# Fitting a minibinder to a lancelet protein

A helix-borne phenylalanine offered an aromatic landmark on the target, tryptophan decarboxylase 2-like from *Branchiostoma floridae*. All structures and binding effects described here were computed, and however reasonable they seem, none was measured.

Target sequence, possibly a single domain: MWLPLKMFGVGVFREALKEKLLLARYFHGKLKETGQFELPLEPELSVVLFRATAPPGVNINNFNQQLLDGLNSDGKIFMTPAVLSDQFYLRVCVLCFKAHIDHIDLCFSLIQDKRLYLWESLRSDA

Starting 81-residue minibinder: VSSEEIEELFLDQVDKAFERLESYKSLSEEEKIDAIYSIAMQLENIIVDFRMQGLITKKELKELKKMLEEFIDIFMEELFN

Modelled complex:
């Protein structure tokens, strides 16, 4: 009996899932090391949850809503909201990334650039 | 949302994937793989949402992850068969 591509496909897909978990952990680690983000969960799946700290006097939920909207409207990456107890978090699922670590590094730099832009735009020097 | 509802939401998404199985079979190989990733992402998001809300434990998350992997094995066998 011909072994169909699906048998190879299942094994390859499971290895791809392991890679996606490793990429999620890598991304989580990069965000954590900046000290600029709150990360409510350690990744056990391919999803990273985070929110950026906001400038003093700026509502953190509004700051992160603007971060999400800005990144999505730029059209280079896609993220979704996750809300817990009225706290607004951003969600990145690395399963939609067909590339490897280079795509994660691009995602990280885009987040950092947008965060800095918003931080400078919304801070008060009073 | 109660912890009893997580299994219902998860299985509802699994049922929806199987209801569409024949339409998925008509897709190209690349499109079939994209569909599997999309379904897996939807299921993972349900699990993480409940974990974040404290509605499931880390142990329950790992059990649901195992159910996800079993679903994917079965779905891929049906899709490419």

The binder engaged through its second and third helices. Its Ile36, Tyr37, Ile72 and Met76 gathered around target Phe13, its Glu44 hydrogen-bonded to target Ser46 in a loop, and its Val48 and Met52 lay against nonpolar strand residues. A script made each variant from the best design so far, called the reference. All mutations were in the binder.

## Variant 1

The pair p.Ile36Leu + p.Met41Ala outperformed the starting design in silico and became the reference. In helix 2, Leu36 still rested on target Phe13, while position 41 exchanged target Cys93 for Leu95. The smaller alanine may have let the helix settle more comfortably, although neither mutation was tested alone.

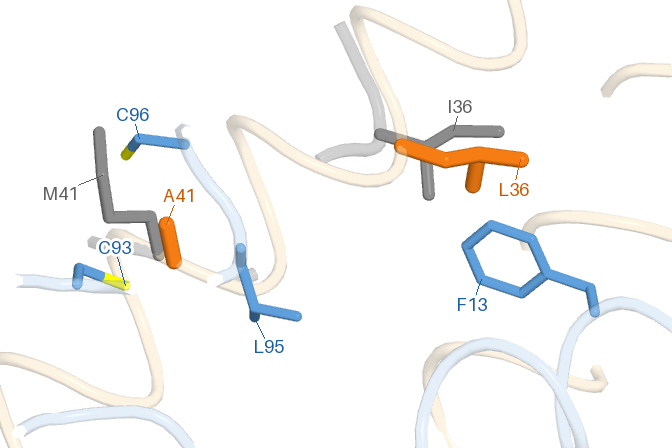
Mutations p.Ile36Leu + p.Met41Ala near target Phe13, Cys93 and Leu95, with old side chains gray, new ones orange and target residues blue. Here and below, any dashes link polar atoms that lie close in one sampled model; only those that persist from model to model count as bonds in the text.

## Variant 2

Combining p.Ile33Met + p.Ala41Ser was predicted to be neutral, and the reference stood. Binder position 33 moved from target Trp2 to Phe13, and Ser41 touched target Leu95 as alanine had. Binder Tyr37 lost target Leu17, so gains and losses may have cancelled.

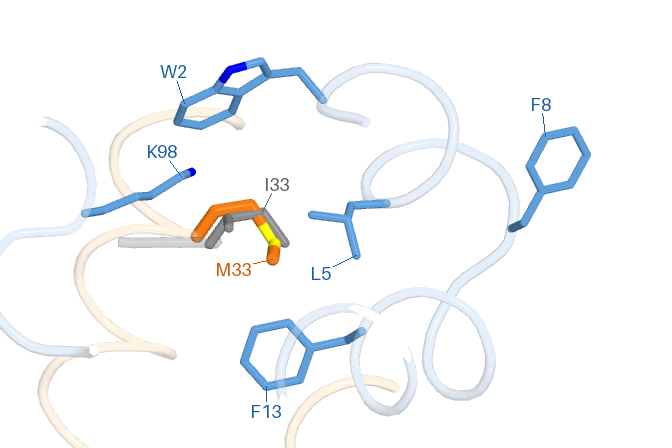
Mutation p.Ile33Met near target Trp2 and Phe13.

## Variant 3

With p.Met76Tyr, computed binding went up, and the mutation was kept. Methionine at this helix 3 position had touched target Val10 and Phe13. Tyrosine preserved both contacts, reached target Gly9 and hydrogen-bonded to its backbone. Pairing a broad ring with a polar hydroxyl probably suited this junction of loop and helix.

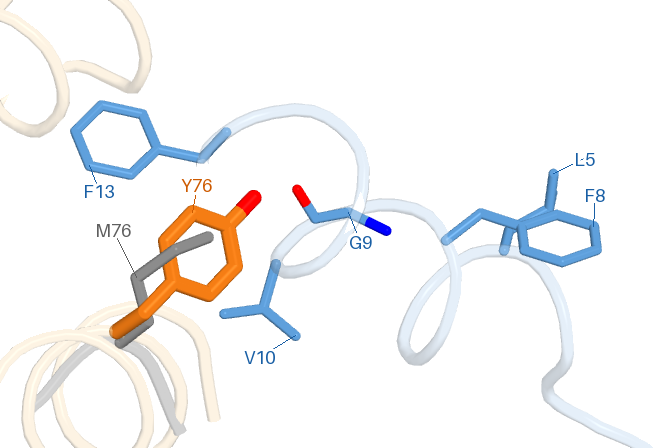
Mutation p.Met76Tyr beside target Gly9, Val10 and Phe13.

## Variant 4

The mutation p.Asn45Trp ranked far worse and was discarded. Asparagine had only grazed target Val47 and Arg91, whereas tryptophan pressed against both and against Cys93. However, binder Val48 lost target Leu49, and binder Tyr76 lost its hydrogen bond. The bulky indole seemed to gain its contacts by displacing others.

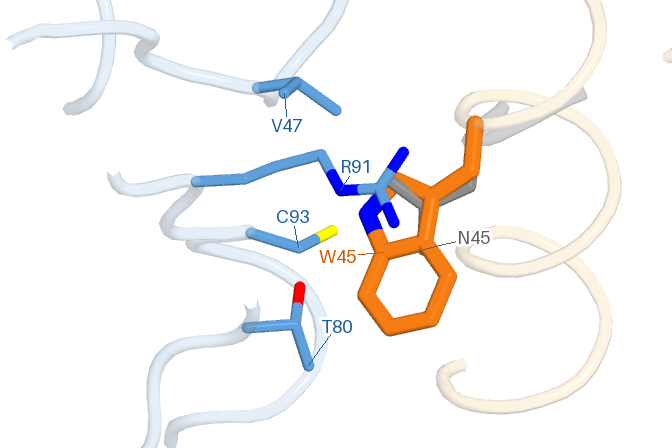
Mutation p.Asn45Trp with target Val47, Arg91 and Cys93.

## Variant 5

Computed binding fell sharply with p.Glu44Leu, leaving the reference unchanged. The binder's glutamate had touched target Leu45 and Leu95 and hydrogen-bonded to the backbone of target Ser46. Leucine's side chain cannot make that bond, a plausible cause, but the variant could not be placed reliably enough to read its contacts.

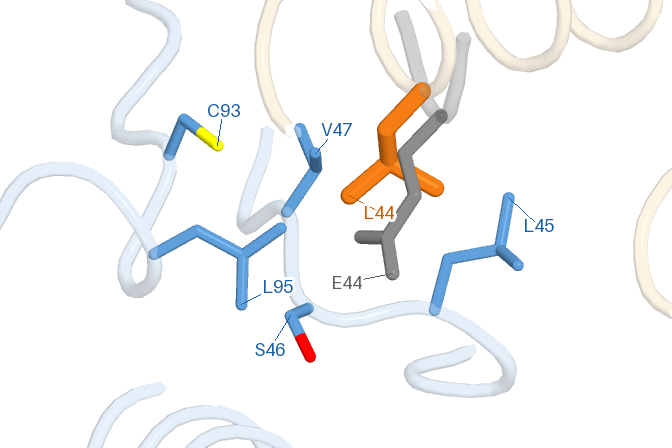
Mutation p.Glu44Leu near target Leu45, Ser46 and Leu95.

## Variant 6

Together, p.Tyr37Leu + p.Glu77Asn were predicted to be strongly deleterious and were dropped. Binder Tyr37 had spanned target Phe13, Leu17, Lys20 and Leu95, but leucine reached only Phe13. Position 77 gave up a marginal contact with target Val10. Losing the ring looked the likelier cause, though the effects were not separated.

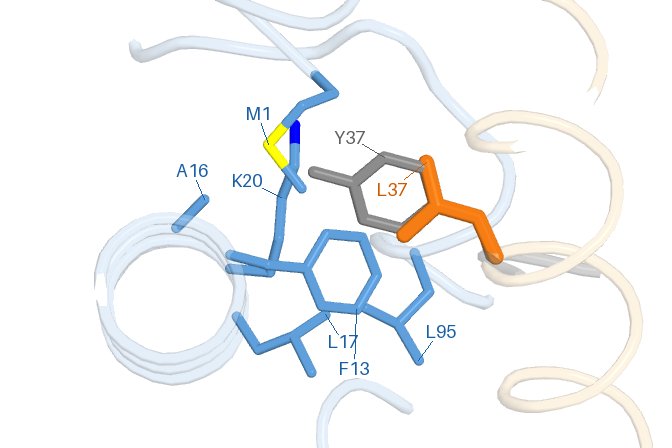
Mutation p.Tyr37Leu among target Phe13, Leu17, Lys20 and Leu95.

## Variant 7

The combination p.Tyr37Gln + p.Ala41Ile was far inferior by the score and was rejected. No dependable model of the complex emerged. Glutamine removed the aromatic ring, while isoleucine added branched bulk where alanine had met target Leu95. Either could have disturbed the fit.

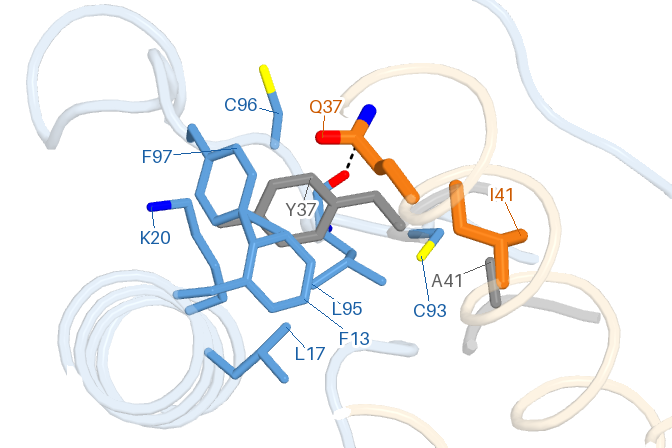
Mutations p.Tyr37Gln + p.Ala41Ile near target Phe13, Leu17 and Leu95.

## Variant 8

On its own, p.Met52Ser underperformed in silico, so methionine stayed. From helix 2 it had covered target Leu49, Ala82 and Leu84, whereas serine touched Leu41 and Leu84. Binder Tyr76 also lost its hydrogen bond. A short, polar side chain was probably a poor cover for this leucine-rich patch.

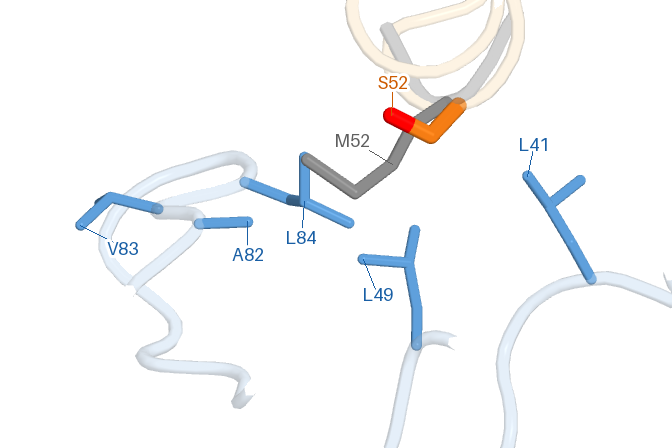
Mutation p.Met52Ser with target Leu41, Leu49, Ala82 and Leu84.

## Variant 9

The pair p.Tyr37Leu + p.Met52Leu ranked worse and was set aside. Binder Leu52 met target Pro40, Leu41, Leu49 and Leu84, keeping that patch covered, but Leu37 again held only target Phe13. The repeated loss pointed toward the missing tyrosine without proving it responsible.

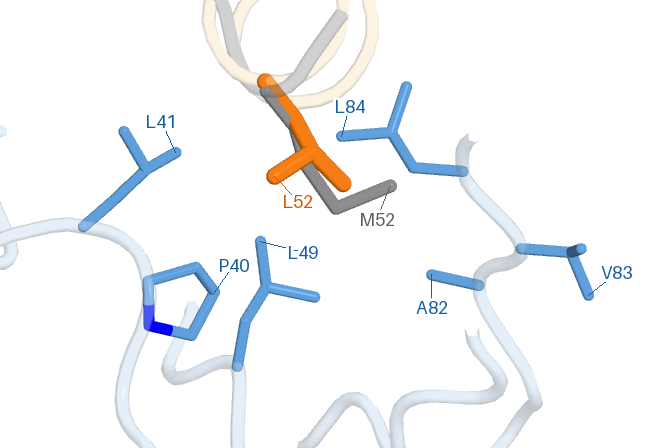
Mutation p.Met52Leu beside target Pro40, Leu41, Leu49 and Leu84.

## Variant 10

Introducing p.Lys58Phe + p.Asp73Glu was predicted to be beneficial, and both helix 3 mutations were carried forward. Position 58 traded a salt bridge with target Glu44 for ring packing against target Glu42 and Glu44. Binder Glu73 kept aspartate's salt bridge to target Arg14 and, being longer, also lay against that arginine and target Val10.

Elsewhere, binder Asn45 gained a hydrogen bond to target Arg91, while binder Glu69 lost its bridge to target Arg14. The additions apparently outweighed the lost ion pairs, but neither mutation could claim sole credit.

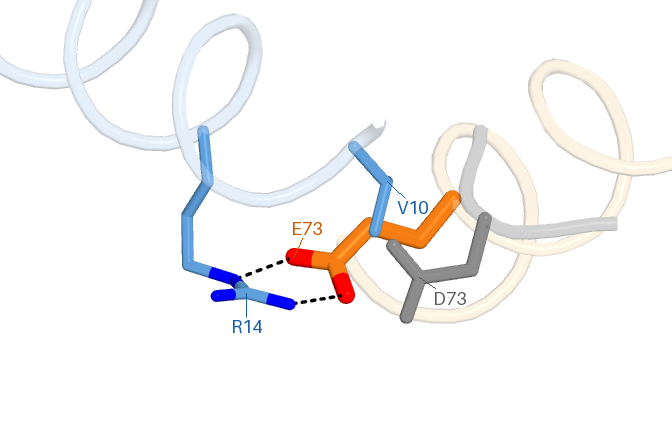
Mutation p.Asp73Glu with target Val10 and Arg14.

## Variant 11

The variant p.Leu64Tyr + p.Phe71Tyr was superior by the score and became the reference. Neither helix 3 position touched the target consistently, before or after. Binder Leu61, Lys62 and Ile72 gained contacts with target Leu45, Glu44 and Phe13, respectively. The helix may have shifted, but direct contacts did not explain the gain.

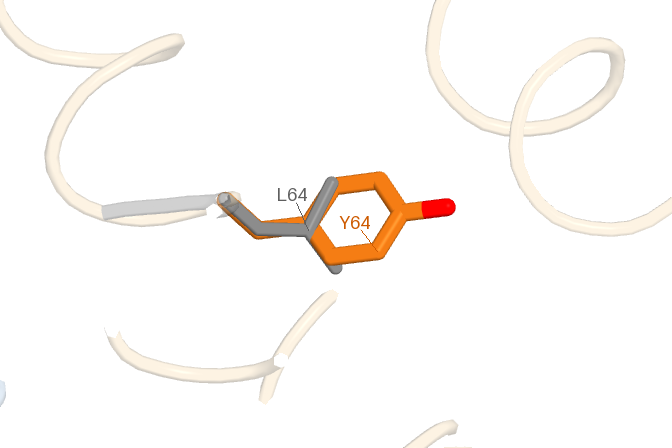
Mutation p.Leu64Tyr, with no target residue close enough to draw.

## Variant 12

Computed binding was essentially unchanged by p.Ile46Gln + p.Met52Ile, and neither was retained. Position 46 made no lasting target contact in either form. Binder Ile52 kept target Leu49 and Leu84 but lost Pro40 and Leu41, suggesting that nonpolar contact with the strand leucines was sufficient.

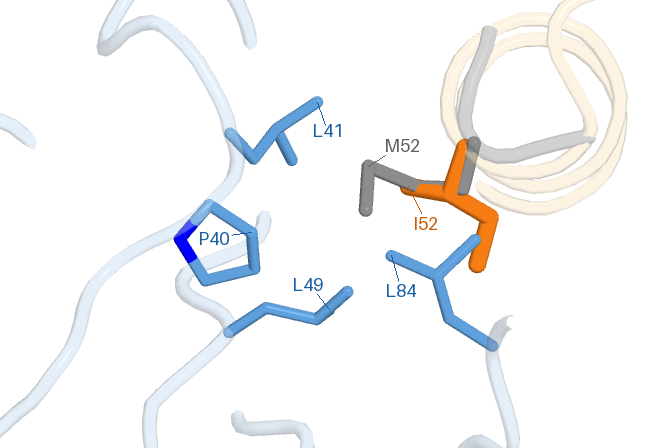
Mutation p.Met52Ile near target Pro40, Leu41, Leu49 and Leu84.

## Variant 13

With p.Glu29Asp + p.Glu44Gln, the design ranked about level with the reference, which stayed. Position 29 went from brushing target Met7 to touching Lys6. Binder Gln44 reproduced glutamate's packing against target Leu45 and Ser46 and its bond to the Ser46 backbone. Hydrogen bonding thus seemed more important than charge, although compensation by Asp29 remained possible.

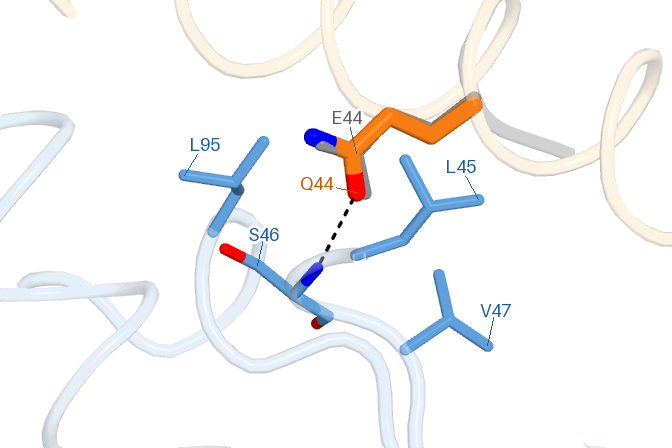
Mutation p.Glu44Gln beside target Leu45 and Ser46.

## Variant 14

The double reversion p.Phe58Lys + p.Tyr76Met greatly underperformed in silico and was discarded. Binder Lys58 touched target Glu44 without regaining its salt bridge, and contact with target Glu42 disappeared. Binder Met76 still met target Gly9, Val10 and Phe13 but lacked the backbone hydrogen bond. This agreed with variant 3, while leaving the share of position 58 uncertain.

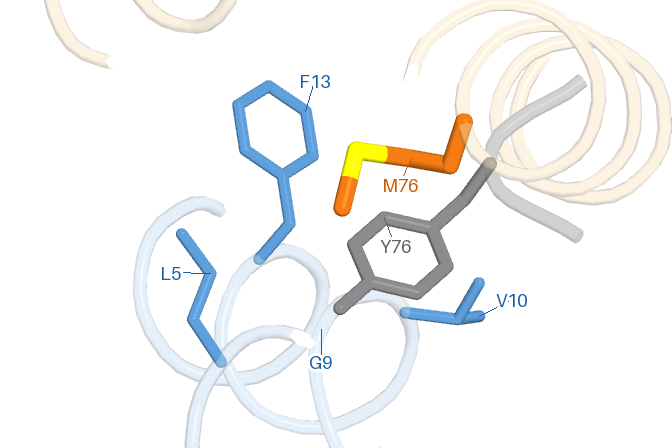
Mutation p.Tyr76Met with target Gly9, Val10 and Phe13.

## Variant 15

For p.Asn45Tyr + p.Arg51Lys, computed binding went down steeply, and the reference held. Binder Tyr45 lay against target Val47 and Arg91 but lacked asparagine's hydrogen bond to the arginine. Binder Lys51 kept target Leu41 but lost the salt bridge to target Glu42. Either polar loss could have mattered, as could crowding by another large ring at position 45.

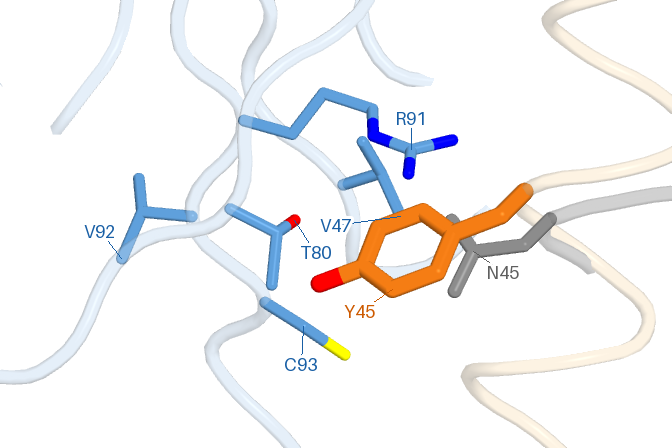
Mutation p.Asn45Tyr near target Val47 and Arg91.

## Variant 16

The mutations p.Glu30Gln + p.Glu44Phe ranked far worse and were not adopted. Position 30 had no stable target partner before or after. Binder Phe44 added target Leu21 and Leu95 to the existing Leu45 and Ser46 contacts but forfeited the backbone hydrogen bond. Considered alongside leucine and glutamine here, this suggested that nonpolar packing could not replace a polar partner for the target backbone.

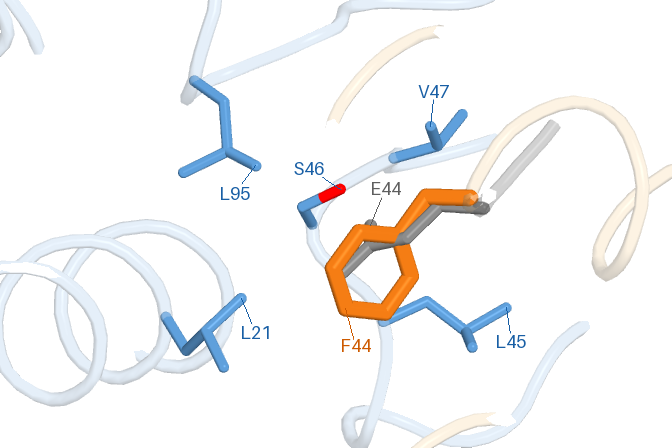
Mutation p.Glu44Phe among target Leu21, Leu45, Ser46 and Leu95.

## Variant 17

The pair p.Ile33Leu + p.Met52Gln was predicted to be deleterious and was dropped. Binder Leu33 kept target Phe13, and Gln52 matched methionine's contacts with target Pro40, Leu41, Leu49 and Leu84. Contacts alone therefore gave no explanation, although burying a polar amide among leucines may have been costly.

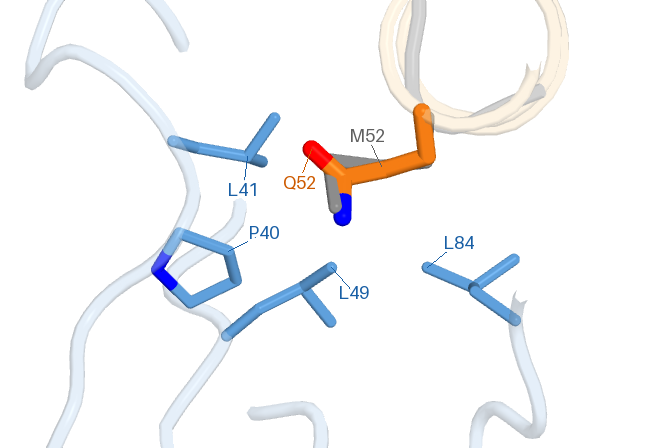
Mutation p.Met52Gln with target Pro40, Leu41, Leu49 and Leu84.

## What the target favored

The best design was variant 11, which ranked far better than the start and had a confidently predicted interface. It carried p.Ile36Leu + p.Met41Ala + p.Lys58Phe + p.Leu64Tyr + p.Phe71Tyr + p.Asp73Glu + p.Met76Tyr.

Its sequence: VSSEEIEELFLDQVDKAFERLESYKSLSEEEKIDALYSIAAQLENIIVDFRMQGLITFKELKEYKKMLEEYIEIFYEELFN

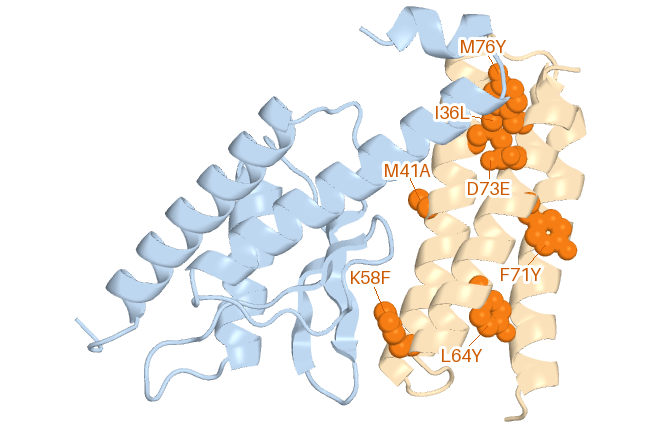
The final complex, with the target pale blue, the binder pale orange and side chains that differ from the start as orange spheres.

Around target Phe13, the predictions favored nonpolar binder residues at 33, 36 and 72, a broad tyrosine at 37, and another at 76 able to reach the target Gly9 backbone. Of the retained mutations, only p.Met76Tyr was tested alone. Binder Leu36 with Ala41, Phe58 with Glu73, and Tyr64 with Tyr71 were favored as pairs.

Along binder helix 2, the predictions preferred glutamate or glutamine at 44 to bond with the target Ser46 backbone, compact asparagine at 45 beside target Arg91, and nonpolar methionine or isoleucine at 52 over target Leu49 and Leu84. Modelled salt bridges included those from binder Asp49, Arg51 and Glu73 to target Arg91, Glu42 and Arg14, respectively.

The predictions disfavored designs with nonpolar residues at binder position 44, large rings at 45, polar residues at 52, or no ring at 37. Extra packing offered no computed advantage when it came at the expense of a hydrogen bond to the target backbone.